# A minibinder against a Paenibacillus immunity protein

A methionine flanked by aspartates sits on the helical surface of the Immunity protein 30 domain-containing protein from Paenibacillus, offering a nonpolar foothold amid negative charge. This protein is the target of a 92-residue minibinder.

Target sequence: MKTDKEMLISVIYNDTSRDDEIDDAVMDLSKFDDDEVIQILMKVANNASFDHMIRASAGESLADIWLRRSIINYTQLGTLTEIALKEALAMIKSNRTDWYTTFSELFPMKVKEEPILR

Starting binder: MTRKEVYEEEVRITRELLQILEDLLESGEYTPDEILDELFRRMGERAESYLEFLDIMISDASTDDEKREVLRKFAGFLKRRIKHLVERAEAQ

Predicted structure:
Amino acid sequence: MKTDKEMLISVIYNDTSRDDEIDDAVMDLSKFDDDEVIQILMKVANNASFDHMIRASAGESLADIWLRRSIINYTQLGTLTEIALKEALAMIKSNRTDWYTTFSELFPMKVKEEPILR
Amino acid sequence: MTRKEVYEEEVRITRELLQILEDLLESGEYTPDEILDELFRRMGERAESYLEFLDIMISDASTDDEKREVLRKFAGFLKRRIKHLVERAEAQ
Repeated sequence: MKTDKEMLISVIYNDTSRDDEIDDAVMDLSKFDDDEVIQILMKVANNASFDHMIRASAGESLADIWLRRSIINYTQLGTLTEIALKEALAMIKSNRTDWYTTFSELFPMKVKEEPILR
Repeated sequence: MTRKEVYEEEVRITRELLQILEDLLESGEYTPDEILDELFRRMGERAESYLEFLDIMISDASTDDEKREVLRKFAGFLKRRIKHLVERAEAQ
């Protein structure tokens, strides 16, 4: 019998899951905070094969886990790219300006965003 | 601001954006590009992050039918995010 965490992970990696089902599972994974969940969210966030919504949700879920634990991983945050980084930084800036300031000092190039393409 | 108050403000912004988006989609009187322009006009300062994200998603679409599908997917995304933001606010 699969746990709730195992069911969410199986949805994310099932070839037949719709994007909305994957997105909901990625958001729901933020309820957990173990290393396996964090690594899955990091992998989703940086995988261009996932839809932009799903990658954004992975970035937000990571930030939510860090905020809830009151523990941030600046190196992991620094490896996020594109929309996932933008979402995680928006969450951090709104909730912990001290973390945002520190990250900006550690990774100044990551805080300077490229213009949005239109 | 407490963390609860931050989440509650995010809920308000997200709900307002969703309401405007759904109203514009349901009217049938707007092209997708007109909907995007109206969202930026009404919510551009308060929902900047959401609208920048939507703009990226729409840039991958070529036809009005494709753009409408992106807008509907974005509405679904906002609904899911509201659910999770409410849960987070209540957990504080």

Every structure here, and every gain, loss or tie in binding, is estimated by computation rather than measured.

That methionine, target Met27, meets Phe77, Arg80 and His84 of the binder's fourth helix, while the first and third helices touch the target nearby. Each mutant edits the parent, meaning the best binder so far.

## 1. Lys83 to Val

Predicted binding is reduced after Lys83 to Val. The lysine, on helix 4, only grazes target Asp24, and valine makes no lasting contact. Binder Asp55 also stops resting against target Arg118. Even a loosely placed positive charge may help beside an acidic surface, and Lys83 stays.

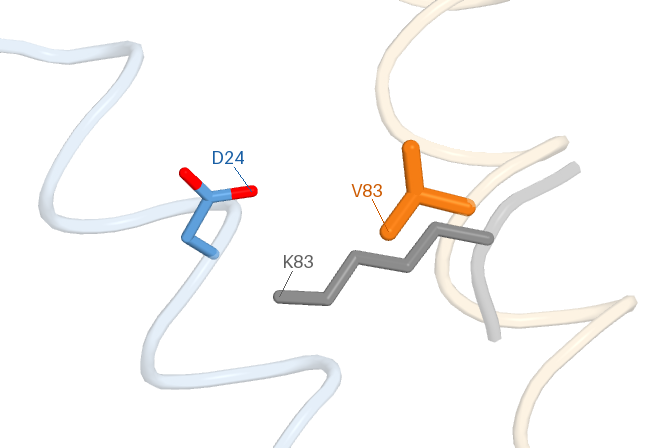
Lys83 to Val near target Asp24, with the old side chain gray, the new one orange and target residues blue. In every panel, a dashed line is a polar contact in that particular model; a bond that most other predictions lack is treated as absent in the text.

## 2. Val6 to Glu

Taken on its own, Val6 to Glu appears to disfavor modelled binding strongly. Val6, on helix 1, lightly touches target Ser94 and Asn95, whereas the mutant cannot be placed reliably. An added carboxylate may be costly to shield from water next to an acidic target.

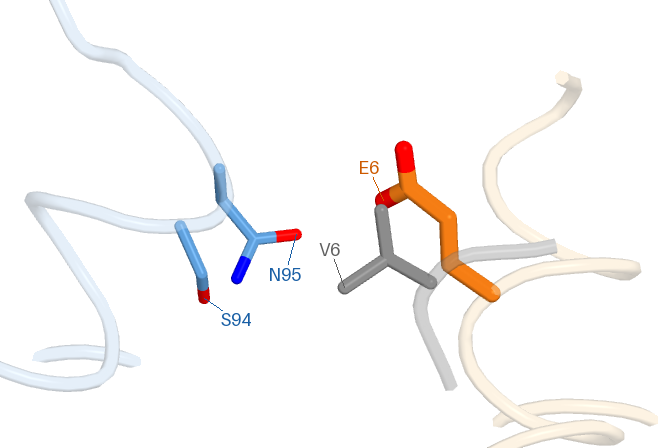
Val6 to Glu beside target Ser94 and Asn95.

## 3. Phe53 to Met and Arg80 to Lys

Phe53 to Met with Arg80 to Lys makes for a far worse predicted binder. In the parent, Phe53 of helix 3 lies against target His52, Met53, Ala56 and Ile83. Binder Arg80 runs along target Asp20, Asp24 and Met27 and forms a salt bridge with Asp23. No dependable complex emerges. Lysine may fit the acidic cluster less well than a broad guanidinium group, but either edit could be responsible.

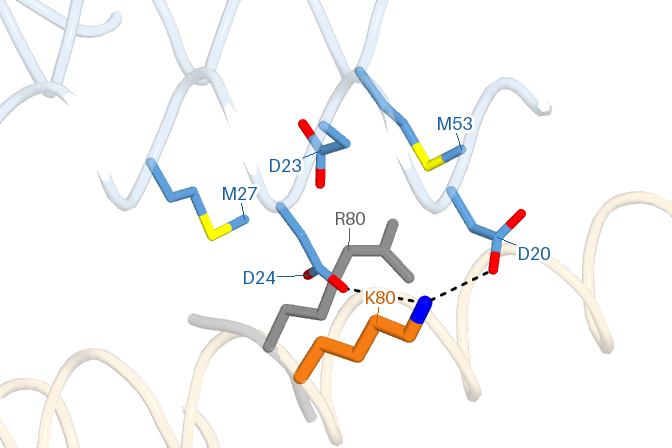
Arg80 to Lys among target Asp20, Asp23, Asp24 and Met27.

## 4. Arg88 to His

Relative to the parent, Arg88 to His is expected to be highly detrimental to binding. The arginine, on helix 4, forms salt bridges with target Glu60 and Asp64, and without it the binder's placement becomes uncertain. Histidine, shorter and mostly uncharged, probably cannot serve these acids.

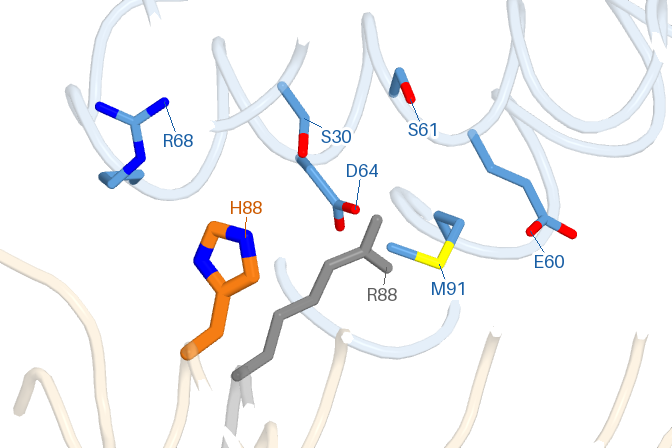
Arg88 to His near target Glu60, Ser61 and Asp64.

## 5. Tyr7 to Phe and Arg88 to Val

Computed binding after Tyr7 to Phe and Arg88 to Val is greatly reduced. Helix 1 loses the hydroxyl that hydrogen-bonds to target Asp64, helix 4 loses the charge that pairs with target Glu60 and Asp64, and no convincing arrangement remains. Given the previous mutant, losing the arginine may be explanation enough.

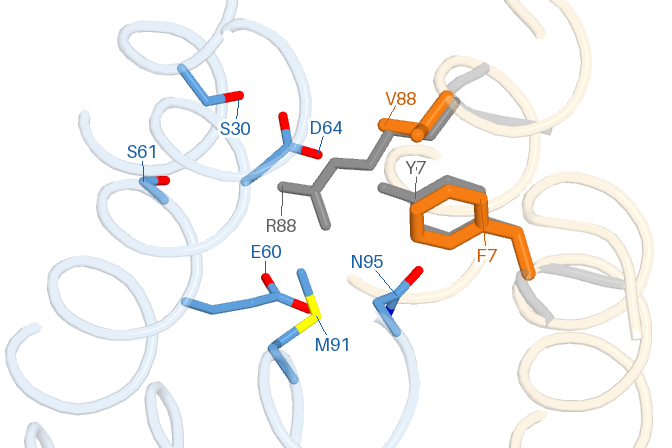
Arg88 to Val and Tyr7 to Phe, laid onto the parent's pose, near target Glu60, Asp64 and Met91.

## 6. Glu52 to Met

By itself, Glu52 to Met appears to disfavor predicted binding. This helix 3 position keeps its contact with target Ile116 and adds one with Lys86. Binder Tyr7 also gains contact with target Met91, and binder Glu48 with target Ile116. The extra packing does not explain the decline, which may reflect the loss of a negative charge near target Lys86.

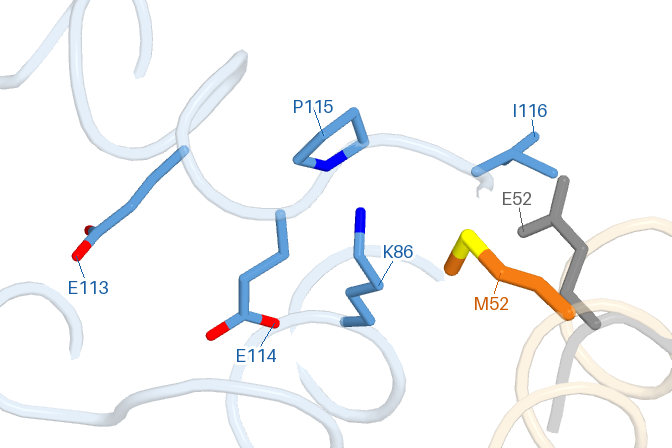
Glu52 to Met near target Lys86 and Ile116.

## 7. Phe77 to Tyr

Phe77 to Tyr makes for a worse binder in the model. Either ring rests on target Met27 and Met53, a nonpolar setting that may suit a hydroxyl poorly. Elsewhere, binder Lys73 gains a salt bridge with target Asp51, while binder Arg81 loses its bridge to target Glu87. The starting design remains the parent.

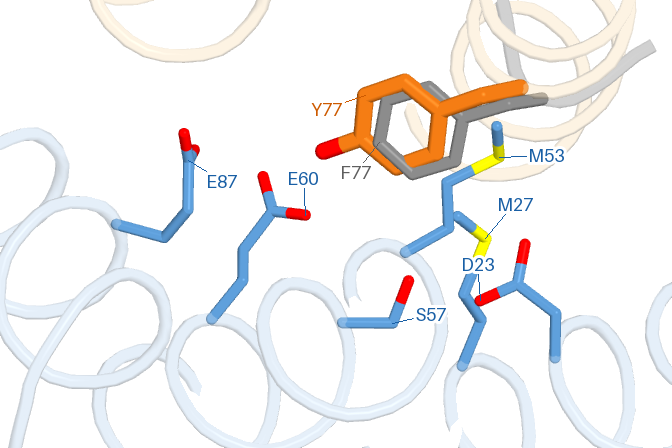
Phe77 to Tyr beside target Met27 and Met53.

## 8. Ser49 to Val

Ser49 to Val is predicted to be highly beneficial for binding. The serine, on helix 3, scarcely reaches target Glu87 and Ala90, whereas valine settles against target Lys86 and Glu87, plausibly using the hydrocarbon stems of these charged side chains. Helix 1 also engages more closely, with Val6 against target Ser94 and Asn95 and Tyr7 against target Met91. This mutant becomes the parent.

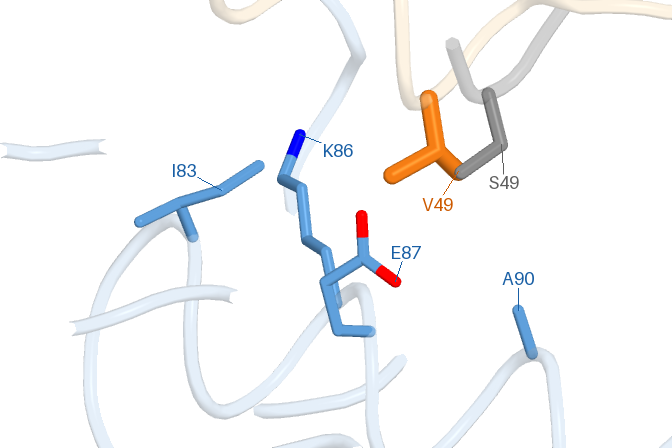
Ser49 to Val among target Ile83, Lys86, Glu87 and Ala90.

## 9. Arg3 to Ser and Arg81 to Glu

Modelled binding falls steeply after Arg3 to Ser and Arg81 to Glu. In the parent, Arg3 of helix 1 hydrogen-bonds to the backbone of target Leu67 and lies against Leu67 and Asn95. Arg81, on helix 4, pairs with target Glu60 and Glu87. The mutant has no trustworthy placement. A glutamate between those acids is probably repelled, though the edits' effects cannot be separated.

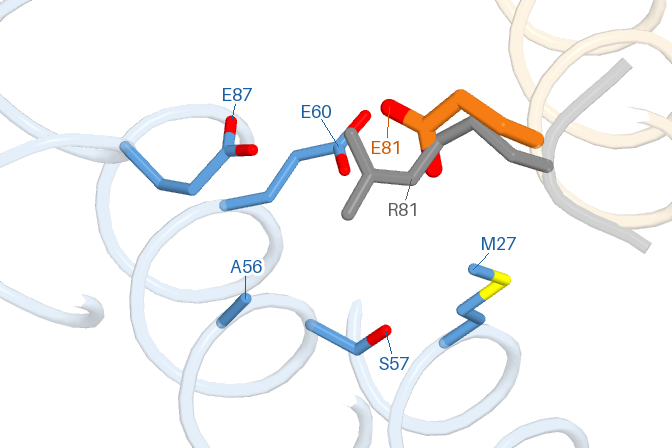
Arg81 to Glu near target Glu60 and Glu87.

## 10. Glu52 to Met and Arg81 to Tyr

Taken together, Glu52 to Met and Arg81 to Tyr appear to disfavor computed binding strongly. Binder Glu52 forms a salt bridge with target Lys86 in this parent, as binder Arg81 does with target Glu60 and Glu87. Neutral replacements cannot supply that pairing, which may be why no reliable complex is found.

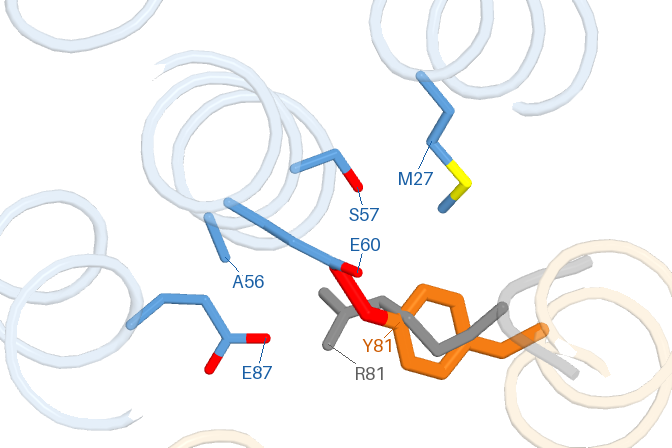
Arg81 to Tyr near target Glu60 and Glu87.

## 11. Arg3 to Glu

Arg3 to Glu makes for a much poorer predicted binder. Glutamate gives up the hydrogen bond to the target's Leu67 backbone and only brushes Leu67 and Asn95. The effect reaches helix 4, where His84 loses its hydrogen bonds to target Asp24 and Asp28, and Arg88 its bond to the backbone of target Met27. Reversing the charge may shift the whole binder on this acidic face.

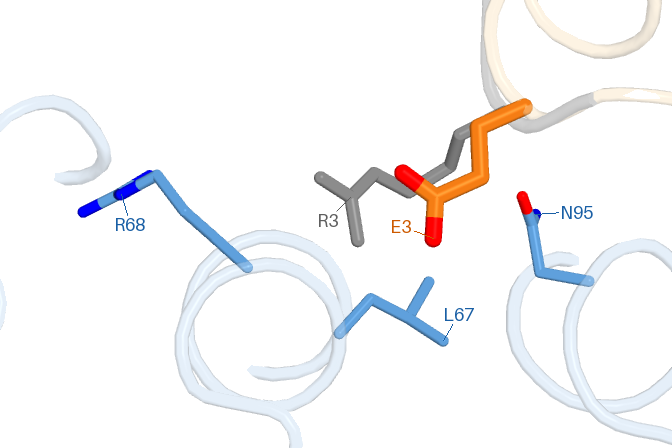
Arg3 to Glu beside target Leu67, Arg68 and Asn95.

## 12. Glu10 to Gln and Asp60 to Glu

Glu10 to Gln with Asp60 to Glu is expected to benefit binding. Position 10, on helix 1, has no stable target contact in either form. On helix 3, Asp60 hardly reaches target His52, but the longer glutamate lies against it and forms a hydrogen bond. Binder Phe40 gains packing with target Ile116, while binder Asp55 loses packing with target Arg118. Longer reach is a plausible cause, although shedding a negative charge at position 10 may also help. Both edits are carried forward.

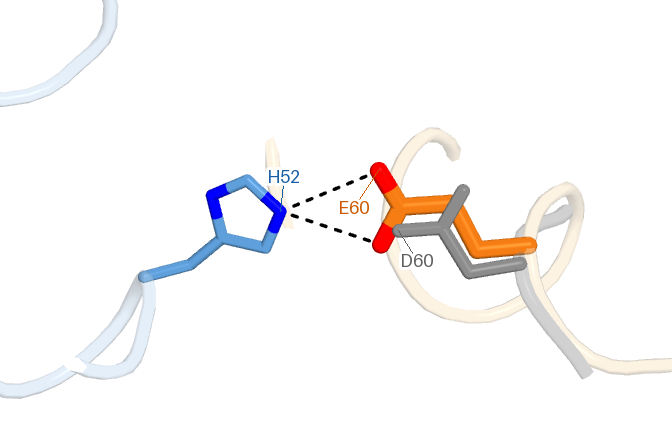
Asp60 to Glu beside target His52.

## 13. Phe53 to Leu

Predicted binding improves after Phe53 to Leu. In the current parent the ring touches target Ala56 and Ile83, whereas leucine meets target His52, Met53 and Ile83, suggesting that a smaller, branched side chain fits better. Binder Lys73 gains a salt bridge with target Asp19, and binder Met57 leaves target His52. The leucine is kept.

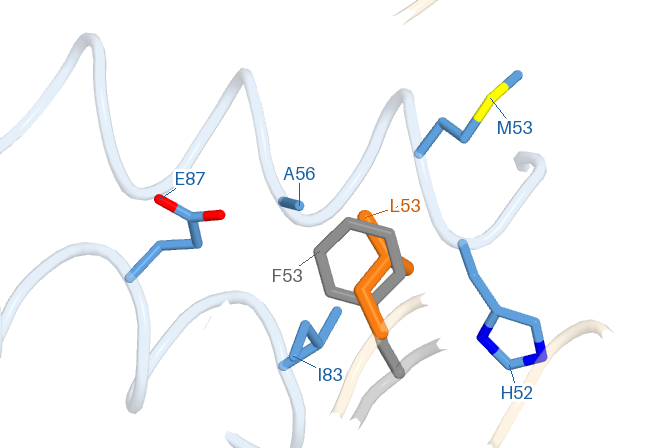
Phe53 to Leu among target His52, Met53, Ala56 and Ile83.

## 14. Tyr7 to Lys

On its own, Tyr7 to Lys appears roughly binding-neutral in the model. Tyrosine hydrogen-bonds to target Asp64 and leans on Met91, while lysine holds no steady contact. Among other shifts, binder Arg81 loses its salt bridge to target Glu60, and binder Arg80 gains contact with target Met27. The contacts do not explain why the losses cost so little. Tyr7 stays.

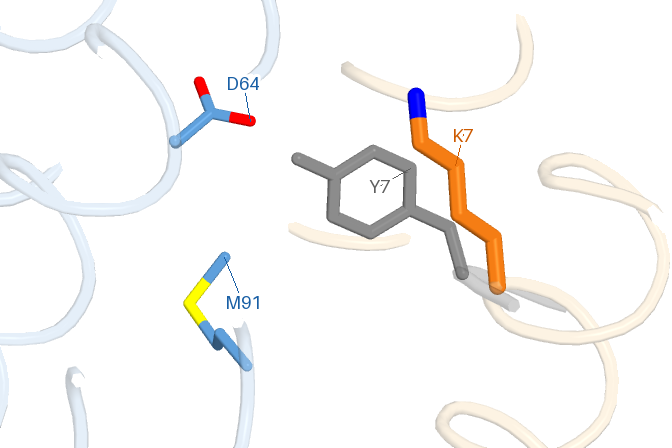
Tyr7 to Lys near target Asp64 and Met91.

## 15. Glu22 to Arg

Glu22 to Arg makes for a binder of much the same predicted strength. Neither side chain engages the target from this helix 1 position, which probably explains why charge reversal is tolerated. Binder Arg88 loses a hydrogen bond to target Ser61, and the edit is not kept.

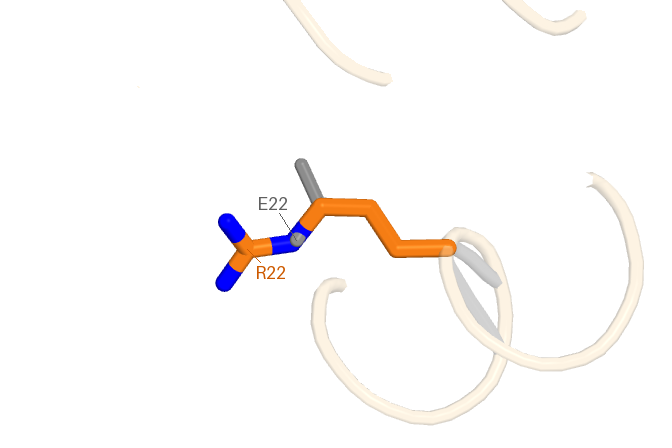
Glu22 to Arg, with no target residue close enough to draw.

## 16. Asp33 to Glu

Asp33 to Glu is expected to be about neutral for binding. On helix 2, the longer side chain turns a glancing touch with target Arg118 into a salt bridge. Meanwhile binder Arg3 trades its contacts with target Asp64 and Arg68 for a hydrogen bond to the Leu67 backbone. These changes may offset each other, and the parent stands.

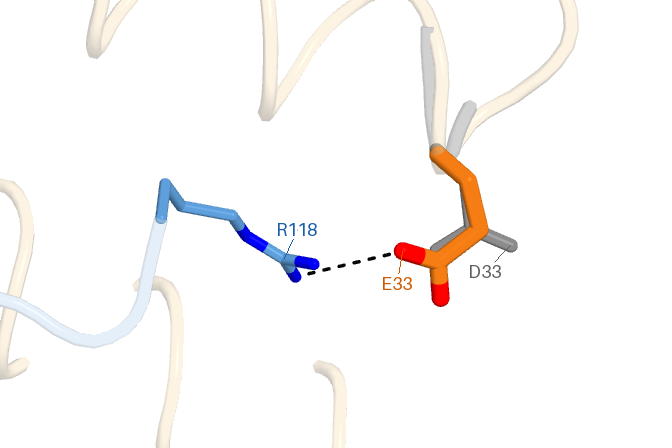
Asp33 to Glu beside target Arg118.

## 17. Leu36 to Phe

Computed binding is essentially unchanged after Leu36 to Phe. Either side chain on helix 2 rests against target Arg118, so the ring seems to add little. Binder Arg3 loses its contacts with target Asp64 and Arg68, and binder Lys73 its bridge to target Asp19, without evident cost. Leu36 stays.

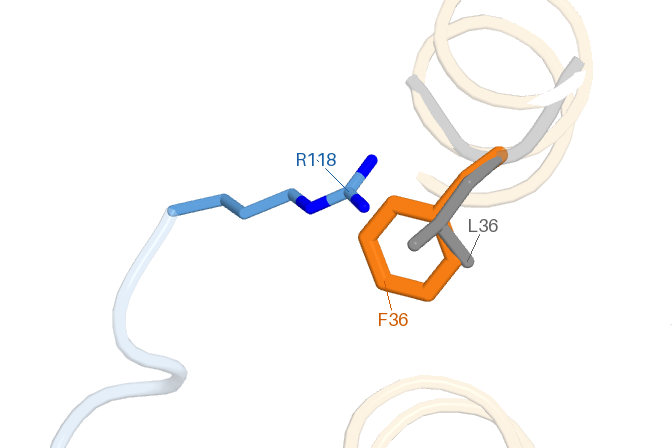
Leu36 to Phe beside target Arg118.

## What the target wants

The best design is mutant 13, which carries Glu10 to Gln, Ser49 to Val, Phe53 to Leu and Asp60 to Glu. Its interface is modelled with confidence, and it is predicted to bind far better than the start.

Final binder: MTRKEVYEEQVRITRELLQILEDLLESGEYTPDEILDELFRRMGERAEVYLELLDIMISEASTDDEKREVLRKFAGFLKRRIKHLVERAEAQ

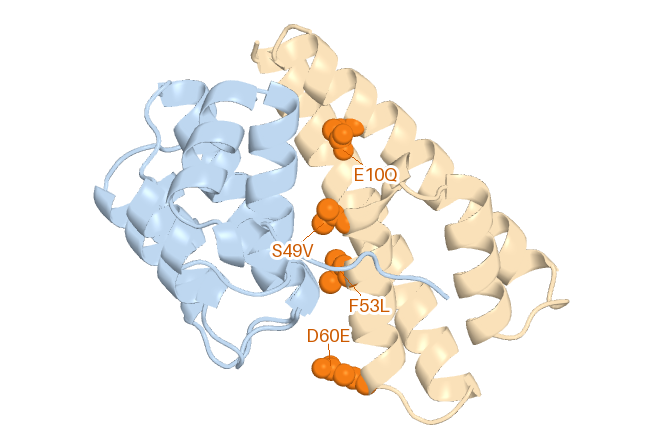
The final complex, with the target pale blue, the binder pale orange and side chains that differ from the start as orange spheres.

The predictions favor positive charge facing the target's acidic helices. Binder Arg80 pairs with target Asp23, binder Arg81 with target Glu60 and Glu87, binder Arg88 with target Glu60 and Asp64, and binder Arg3 with target Asp64. The evidence is cleanest for Arg3 and Arg88, each edited alone.

They also favor modest nonpolar side chains at binder positions 49 and 53, with valine at 49 giving the largest gain, and phenylalanine over tyrosine at 77, against the target's methionines. Glutamate suits binder position 52, beside target Lys86, and probably position 60, where it reaches target His52.

The predictions argue against acids at binder positions 3 and 6, against replacing the interface arginines, and against trading the charge of binder Glu52 or Lys83 for a nonpolar side chain. Enlarging the helix 2 residues at 33 or 36, beside the target's terminal Arg118, brings no clear predicted gain.